Minibinder substitutions against Endonuclease III

The binder covers a surface of loops and short helical stretches on the DNA repair enzyme Endonuclease III, where lysines and arginines lie among exposed backbone groups and small hydrophobic patches. Every structure and binding outcome here is predicted by computation, not measured.

Target sequence: MVTHSEIDKVLRILVQTQGTSTMLGRMGKKYAPFKVLISTIMSARAKDEVTEVLAGRLFERYPDAKALARAKQKDVIRIIRSIGFYNAKSKNVINASKMLLERFNGKVPDTLEQLIELPGVGRKVANCVLVYSFGKDAIPVDTHVHRISNRLGWVRTKTPEKTEEALTKLVPKKHWQVVNDTLVAHGKTICTPGTPKCSQCPVFEFCGRKGVKKWK

Starting design, a 90-residue minibinder: MLDRERLEAIAEELRDILRRIASGGGLSADEISEIFRRLDYLEDSVQKEVMEYGEEVEIEEDVQALFETIFMMIFYAEEMLWAIEINLED

Backbone model:
């Protein structure tokens, strides 16, 4: 069973070696919660580099919820059509903006329960907004966090939602806000899907390599 | 510039990839890695093509729909691969 001490060591090592800079982390330092919310909705199943460019273009035309809520879907599509799922994403960002005005006084809500009411906002998106915009204690869990926490042997779960539940019970709260940034960075470079690069892994000594059949 | 024939070739390759994944749980870790890398390459290729278009450039509806279909196929292939990877119990 993994200990809090081992979790602390692993996260400290990964912070030092991988850094904590992700697109959403950078945006949270730079932008108001509205732009973080819209960018996070757009980021679903899309590359960060593409999302960052297209979100920037979108905000040049629609800088706030009032502007975006009044947009025609066709005009939003023309801006973001190079992102996958642009039909759903364009509807979601417009309708989320309308809901912010109608139900939340034009402000992005700061609770999980309220955030998940917004179109295009599931638990991972909501937790990202809570962490990056509001500095709140949450653990966003995407496929990288899910894969790596299982490989480390910290959890034994089948879905990101179950992984979130398990990690919130296991990981000391002081680390919650950096789990996503560190594991996403690690998952993009070293602990990749399929055959990971465990020979280069700075936390090899602490990893159970659960479910890892082969590594380089 | 978007090339319909190239996009259609990419879509056909993606259909072959989906069939390979769907054929059963016989994929090795190396095959999973290979498919993820190929999906990433195909996505980058299409993304680069579309990103060259400005907002004011008209794209034919069927070409734009084909582009969306390609991203949908990439997404479904990735979802299937993650489901396979998750079910590798140890």
């Amino acid at each position: 069973m993994v200990t809090h001490s081992e979790i602390d060591k692993v996260l400290r090592i990964l912070v030092q070696t991988q850094g904590t800079s992700t697109m959403l982390g950078r945006m949270g330092k730079k932008y108001a919660p509205f732009k973080v919310l819209i960018s996070t909705i757009m980021s679903a199943r899309a590359k960060d580099e593409v999302t960052e460019v297209l979100a920037g273009r979108l905000f040049e035309r629609y800088p706030d919820a009032k502007a975006l809520a009044r947009a025609k879907q066709k005009d939003v599509i023309r801006i973001i059509r190079s992102i996958g799922f642009y039909n759903a994403k364009s509807k979601n960002v417009i309708n989320a903006s309308k809901m912010l005005l109608e139900r939340f006084n034009g402000k992005v809500p700061d609770t999980l329960e309220q955030l998940i009411e917004l179109p295009g906002v599931g638990r991972k998106v909501a937790n990202c907004v809570l962490v990056y915009s509001f500095g709140k204690d949450a653990i966003p869990v995407d496929t990288h966090v899910h894969r790596i926490s299982n490989r480390l042997g910290w959890v034994r779960t089948k879905t990101p939602e179950k992984t979130e539940e398990a990690l919130t019970k296991l990981v000391p709260k002081k680390h919650w806000q950096v789990v996503n940034d560190t594991l996403v960075a690690h998952g993009k470079t070293i602990c990749t899907p399929g055959t990971p690069k465990c020979s280069q892994c700075p936390v090899f000594e602490f990893c159970g390599r659960k479910g890892v059949k082969k590594w380089k | 510039m978007l090339d319909r024939e190239r996009l259609e070739a990419i879509a056909e390759e993606l259909r072959d990839i989906l069939r390979r994944i769907a054929s059963g749980g016989g994929l090795s870790a190396d095959e999973i890695s290979e498919i993820f890398r190929r999906l990433d390459y195909l996505e980058d290729s299409v993304q680069k093509e579309v990103m060259e278009y400005g907002e004011e450039v008209e794209i034919e509806e069927d070409v734009q729909a084909l582009f969306e279909t390609i991203f949908m196929m990439i997404f479904y292939a990735e979802e299937m691969l993650w489901a396979i990877e998750i079910n590798l119990e140890d």

Binder helices 2 and 3 and the loop between them form the interface. At one end they surround the target's R81–Y86 segment, in the middle they meet target R45 and K47, and at the other end they reach target R151 and the P193–T195 loop. Each round is built on, and compared with, the incumbent, the best design so far. Residues belong to the binder unless marked as the target's.

1. D44A/V57F/F71Y scores below the starting design. In helix 2, A44 cannot keep the salt bridge to target K47. Loop residue 57 still binds target R81 through its backbone, while Y71 in helix 3 adds a hydrogen bond to the target's S82 backbone and packing against I83. These gains may not offset the lost charge pair and the loss of M51's contact with target V53.

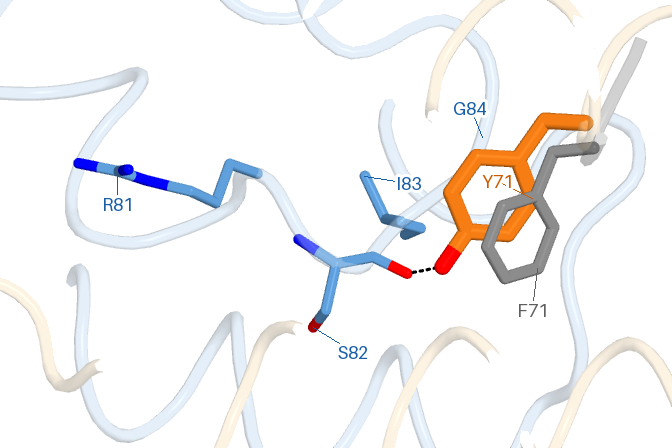
F71Y beside target R81, S82, I83 and G84, with the old side chain gray, the new one orange and target residues blue. Here and below, any dashes link polar atoms that lie close in one sampled model; only those that persist from model to model count as bonds in the text.

2. With Q47M/E68S, the modelled interaction gets weaker. M47 in helix 2 touches target K47 and V50 but lacks glutamine's hydrogen bond to the target's S82 backbone. S68 in helix 3 still meets target Y86, yet loses the hydrogen bonds to the F85 and Y86 backbone. Either polar loss could be responsible.

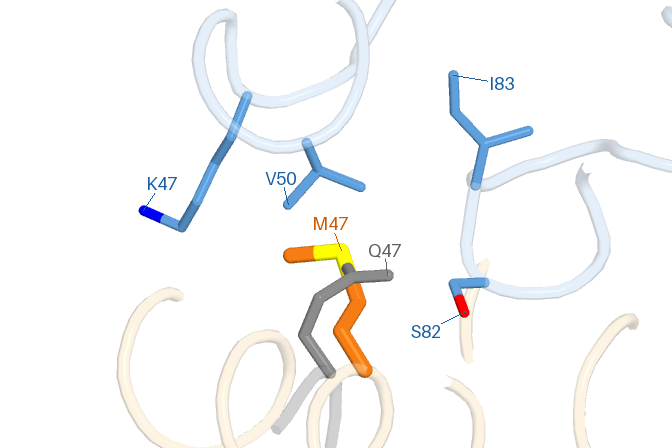
Q47M with target K47, V50, S82 and I83.

3. D40E/Q47S/M51Y/G54Q ranks far lower, and the complex is too uncertain for contacts to be read. In the incumbent, M51 of helix 2 nestles among target V50, V53, L54 and S82, and the backbone of loop residue G54 binds target R81. A rigid ring may crowd that patch, or the loop may need glycine's flexibility.

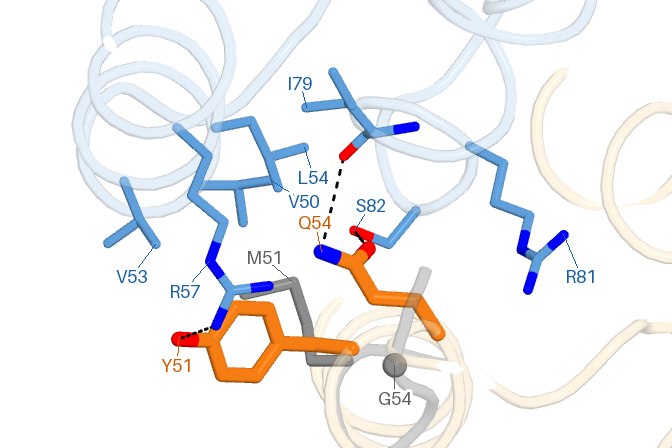
M51Y/G54Q near target V50, V53, L54, R81 and S82.

4. I32V/D40E/D44M/E85Q underperforms in silico. The shorter V32 loses target G194, and positions 40 and 44 both release target K47, although E43 now pairs with it. Near the end of helix 3, Q85 trades the salt bridge to target R151 for a hydrogen bond. Poorer charge matching with this basic surface is a plausible cause.

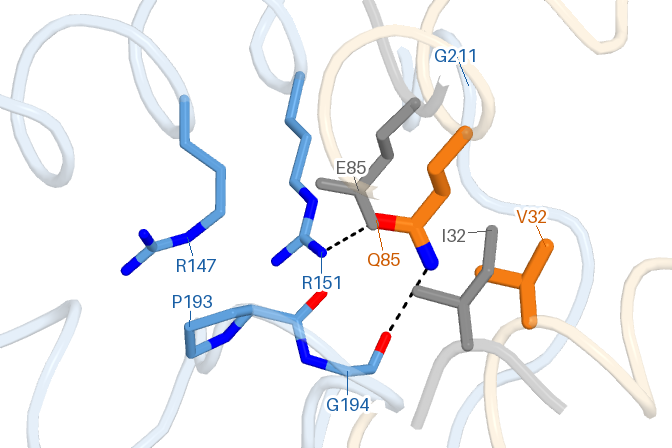
E85Q/I32V with target R151, P193 and G194.

5. F36M/E58R/I86A/L88V ranks about level with the incumbent and is not kept. Methionine takes over the packing of F36 against target P193. A86 largely withdraws from target H146 and K158, V88 finds target G211, and R58 loses only a glancing contact with target R78. These changes appear to be minor or to cancel.

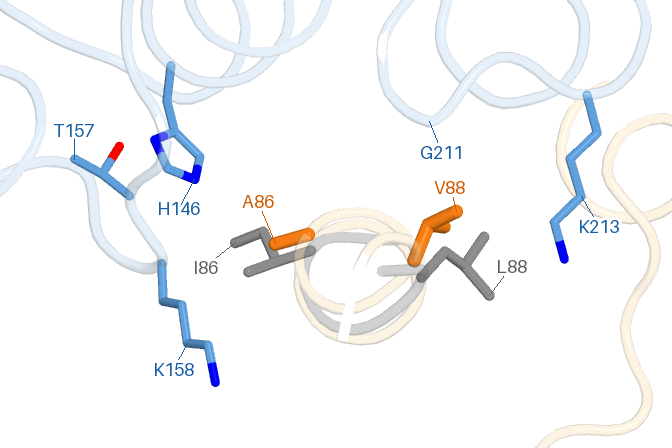
I86A/L88V near target H146, K158, G211 and K213.

6. M51Y/E68S/E78D/I86H is a much poorer predicted binder, with no dependable placement on the target. It alters the packing residue M51, the backbone-binding E68 and the partner of target R45, E78. M51Y is shared with round 3, which casts suspicion on tyrosine there without isolating it.

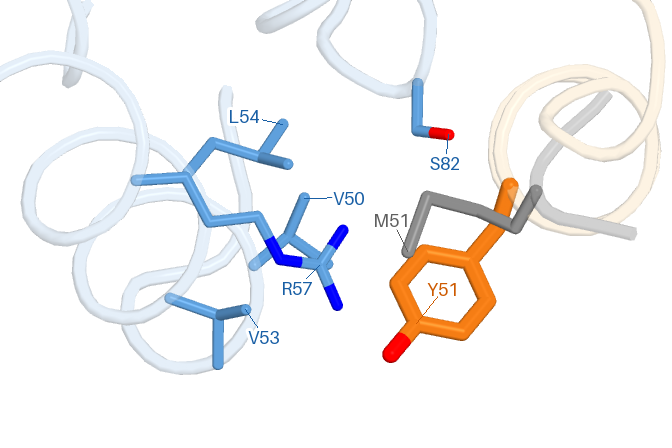
M51Y among target V50, V53, L54, R57 and S82.

7. Q64R/F67M/E79Q leaves the modelled interaction about the same, so the incumbent stays. In helix 3, R64 still lies against target Y86 but no longer hydrogen-bonds to it, M67 leaves target S82, and Q79 gives up a faint contact with target R45. The lost contacts seem to carry little of the load.

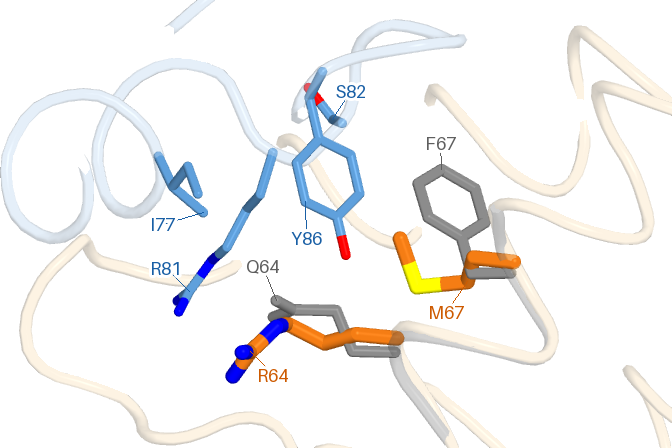
Q64R/F67M with target I77, R81, S82 and Y86.

8. Q47M/I86H scores below the incumbent. Methionine again keeps target V50 while forfeiting the hydrogen bond to the target's S82 backbone, and H86 keeps target K158 but not H146. Since round 5 tolerates a trimmed side chain at 86, position 47 is the likelier cause.

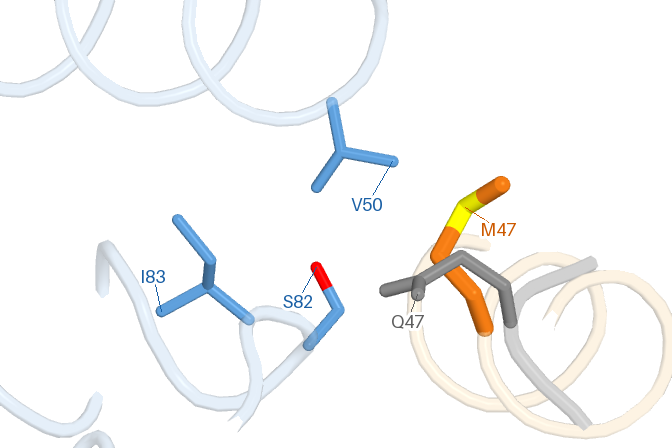
Q47M next to target V50, S82 and I83.

9. A29K/Q47F/E58A/E68V underperforms badly in silico, and no reliable complex emerges. Neither phenylalanine nor valine can supply the side-chain hydrogen bonds that Q47 and E68 make to the target backbone, so the grip on target S82–Y86 may fail from both helices at once.

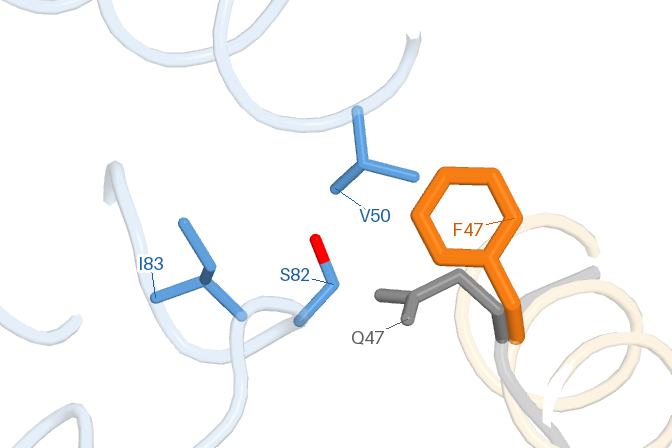
Q47F laid onto the earlier design's pose, with target V50, S82 and I83.

10. G25D/D40I scores on a par with the incumbent and is set aside. Loop position 25 has no lasting target contact before or after. I40 in helix 2 drops the salt bridge to target K47, which suggests that this pair is dispensable while E43 and D44 remain nearby.

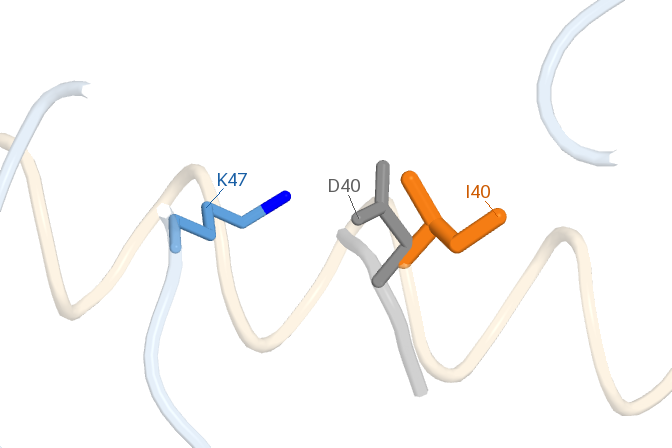
D40I and target K47.

11. Under F36L/E43N/E68L/F75L, the modelled interaction gets much weaker, and the binder's position is uncertain. The substitutions remove aromatic rings that rest on target P193, R45 and F85, along with the carboxylate at 68. Leucine cannot accept hydrogen bonds from the target backbone, a possible cause that fits the earlier changes at 68.

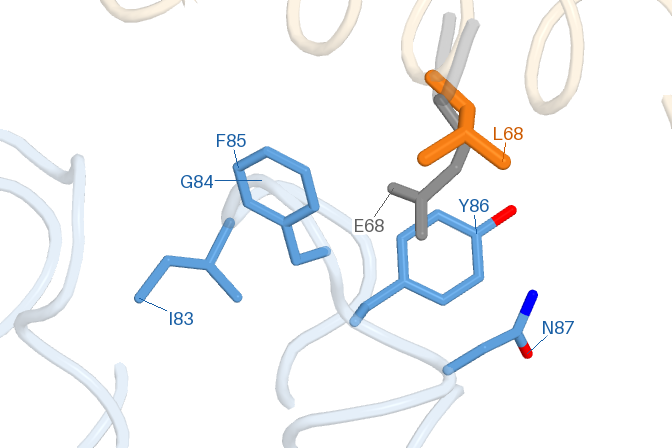
E68L beside target G84, F85, Y86 and N87.

12. V57K/E68P/E85R/D90S scores far below the incumbent and gives no trustworthy arrangement of the complex. On chemical grounds, proline removes the hydrogen bonding of E68 and may distort helix 3, while R85 puts a positive charge where an acid pairs with target R151.

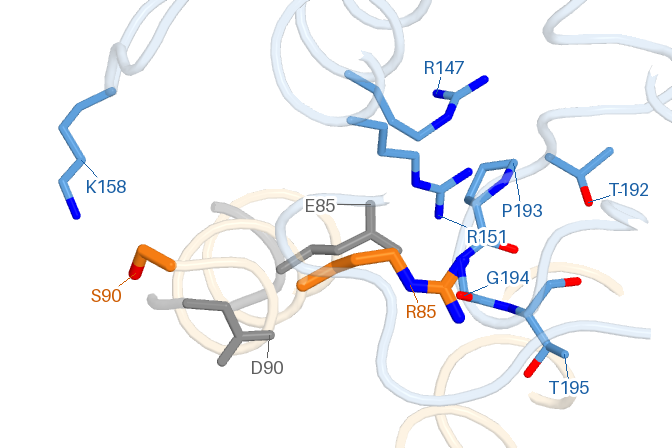
E85R/D90S laid onto the earlier design's pose, near target R147, R151, K158 and P193.

13. S33T/E43D/E79K/E89R ranks lower. T33 preserves the hydrogen bonds to the backbone of target P193 and T195, but the shorter D43 loses target K47, and K79 makes no lasting contact. In the tail, R89 reaches target N150 and the R147 backbone, landing close to target R151. Repulsion between those like charges may outweigh the new contacts.

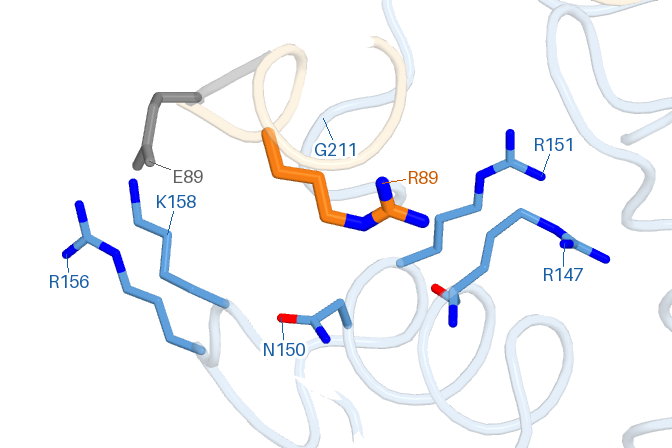
E89R with target R147, N150 and R151.

14. V50I/E85D outperforms the starting design in silico and becomes the incumbent. I50 in helix 2 still rests on target S82. D85 retains the salt bridge to target R151, the packing against P193 and the hydrogen bond to the G194 backbone, while I86 loses target K158. The contacts do not explain the gain, though a shorter acid could hold the same partners with less flexibility to give up.

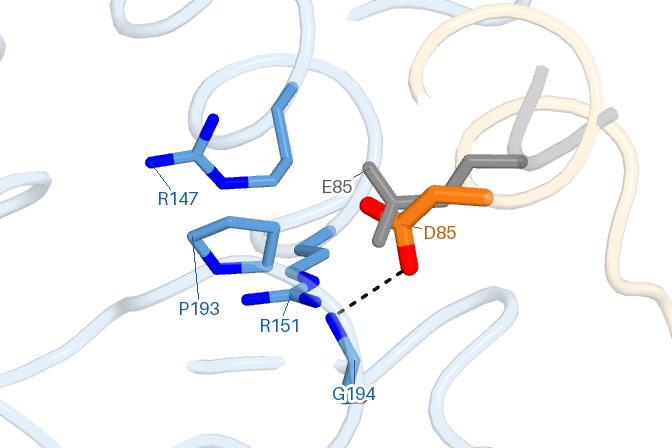
E85D with target R147, R151, P193 and G194.

15. With Q47S/M72A/W82Q, the modelled interaction gets stronger, and all three are carried forward. Unlike methionine, serine at 47 keeps the hydrogen bond to the target's S82 backbone. In helix 3, A72 settles against target F85, F71 gains target I83, and Q82 keeps target T143 but leaves P193. Smaller side chains may let the helices sit closer. Q47S alone therefore seems unlikely to explain round 3.

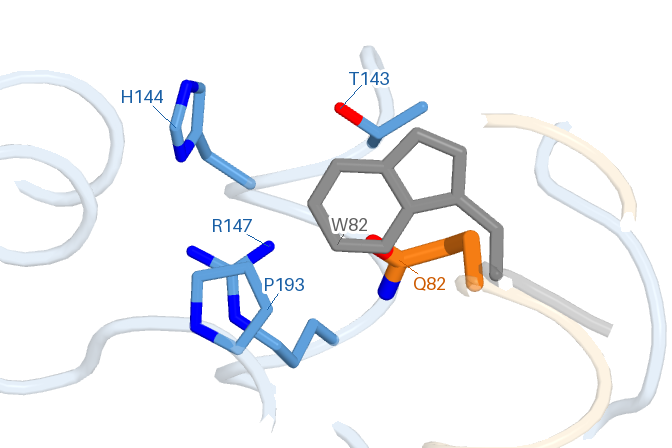
W82Q near target T143, H144, R147 and P193.

16. A11I/E43Q/I59F/F75A is a better predicted binder and takes over as incumbent. I11 in helix 1 makes no lasting target contact, Q43 still lies against target K47, and loop residue F59 still meets target R81. A75 keeps target F85 but leaves R45. An aromatic ring can pair well with arginine, but the contacts do not reveal which substitution helps.

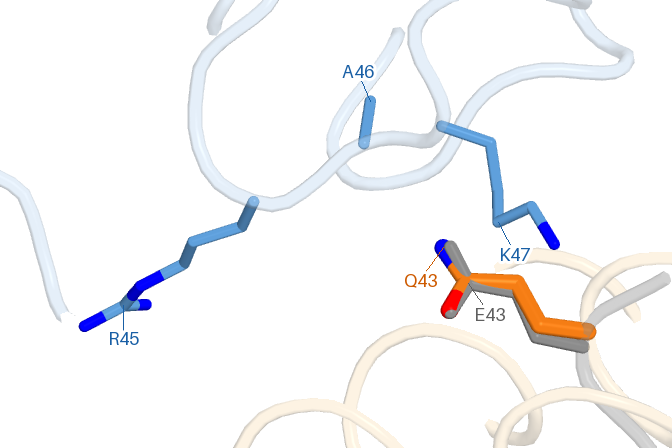
E43Q beside target R45, A46 and K47.

The best design is that of round 16, which carries A11I/E43Q/Q47S/V50I/I59F/M72A/F75A/W82Q/E85D. It ranks far higher than the start, and its interface is predicted with confidence.

Final sequence: MLDRERLEAIIEELRDILRRIASGGGLSADEISEIFRRLDYLQDSVSKEIMEYGEEVEFEEDVQALFETIFAMIAYAEEMLQAIDINLED

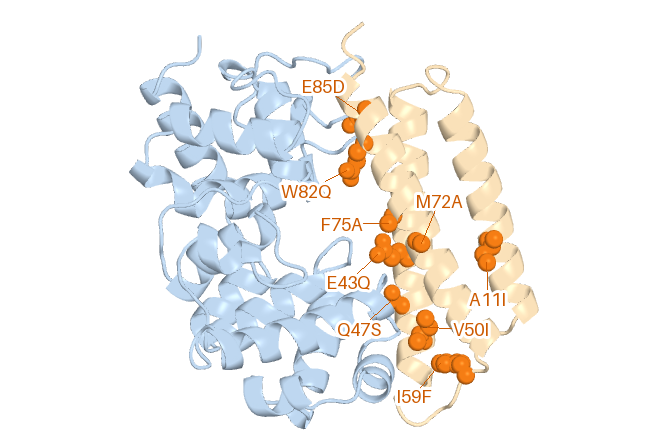
The whole final complex, with the target pale blue, the binder pale orange and side chains that differ from the start as orange spheres.

The predictions favor a binder that hydrogen-bonds to this target's exposed backbone, although grouped substitutions make each preference an inference. Glutamate at 68 binds the backbone of target F85–N87, and every variant replacing it ranks lower. Position 47 suits serine or glutamine for target S82, and a hydroxyl at 33 serves the target's P193–T195 loop. Position 85 suits an acid facing target R151, aspartate in the best design.

Around these anchors, the favored packing uses methionine at 51 against target V50 and L54, hydrophobic side chains at 50, 59 and 71 along target R81–G84, and alanines at 72 and 75 over target F85. The predictions argue against nonpolar residues at 47 or 68, tyrosine at 51, replacing D44 near target K47, and positive charge close to target R151.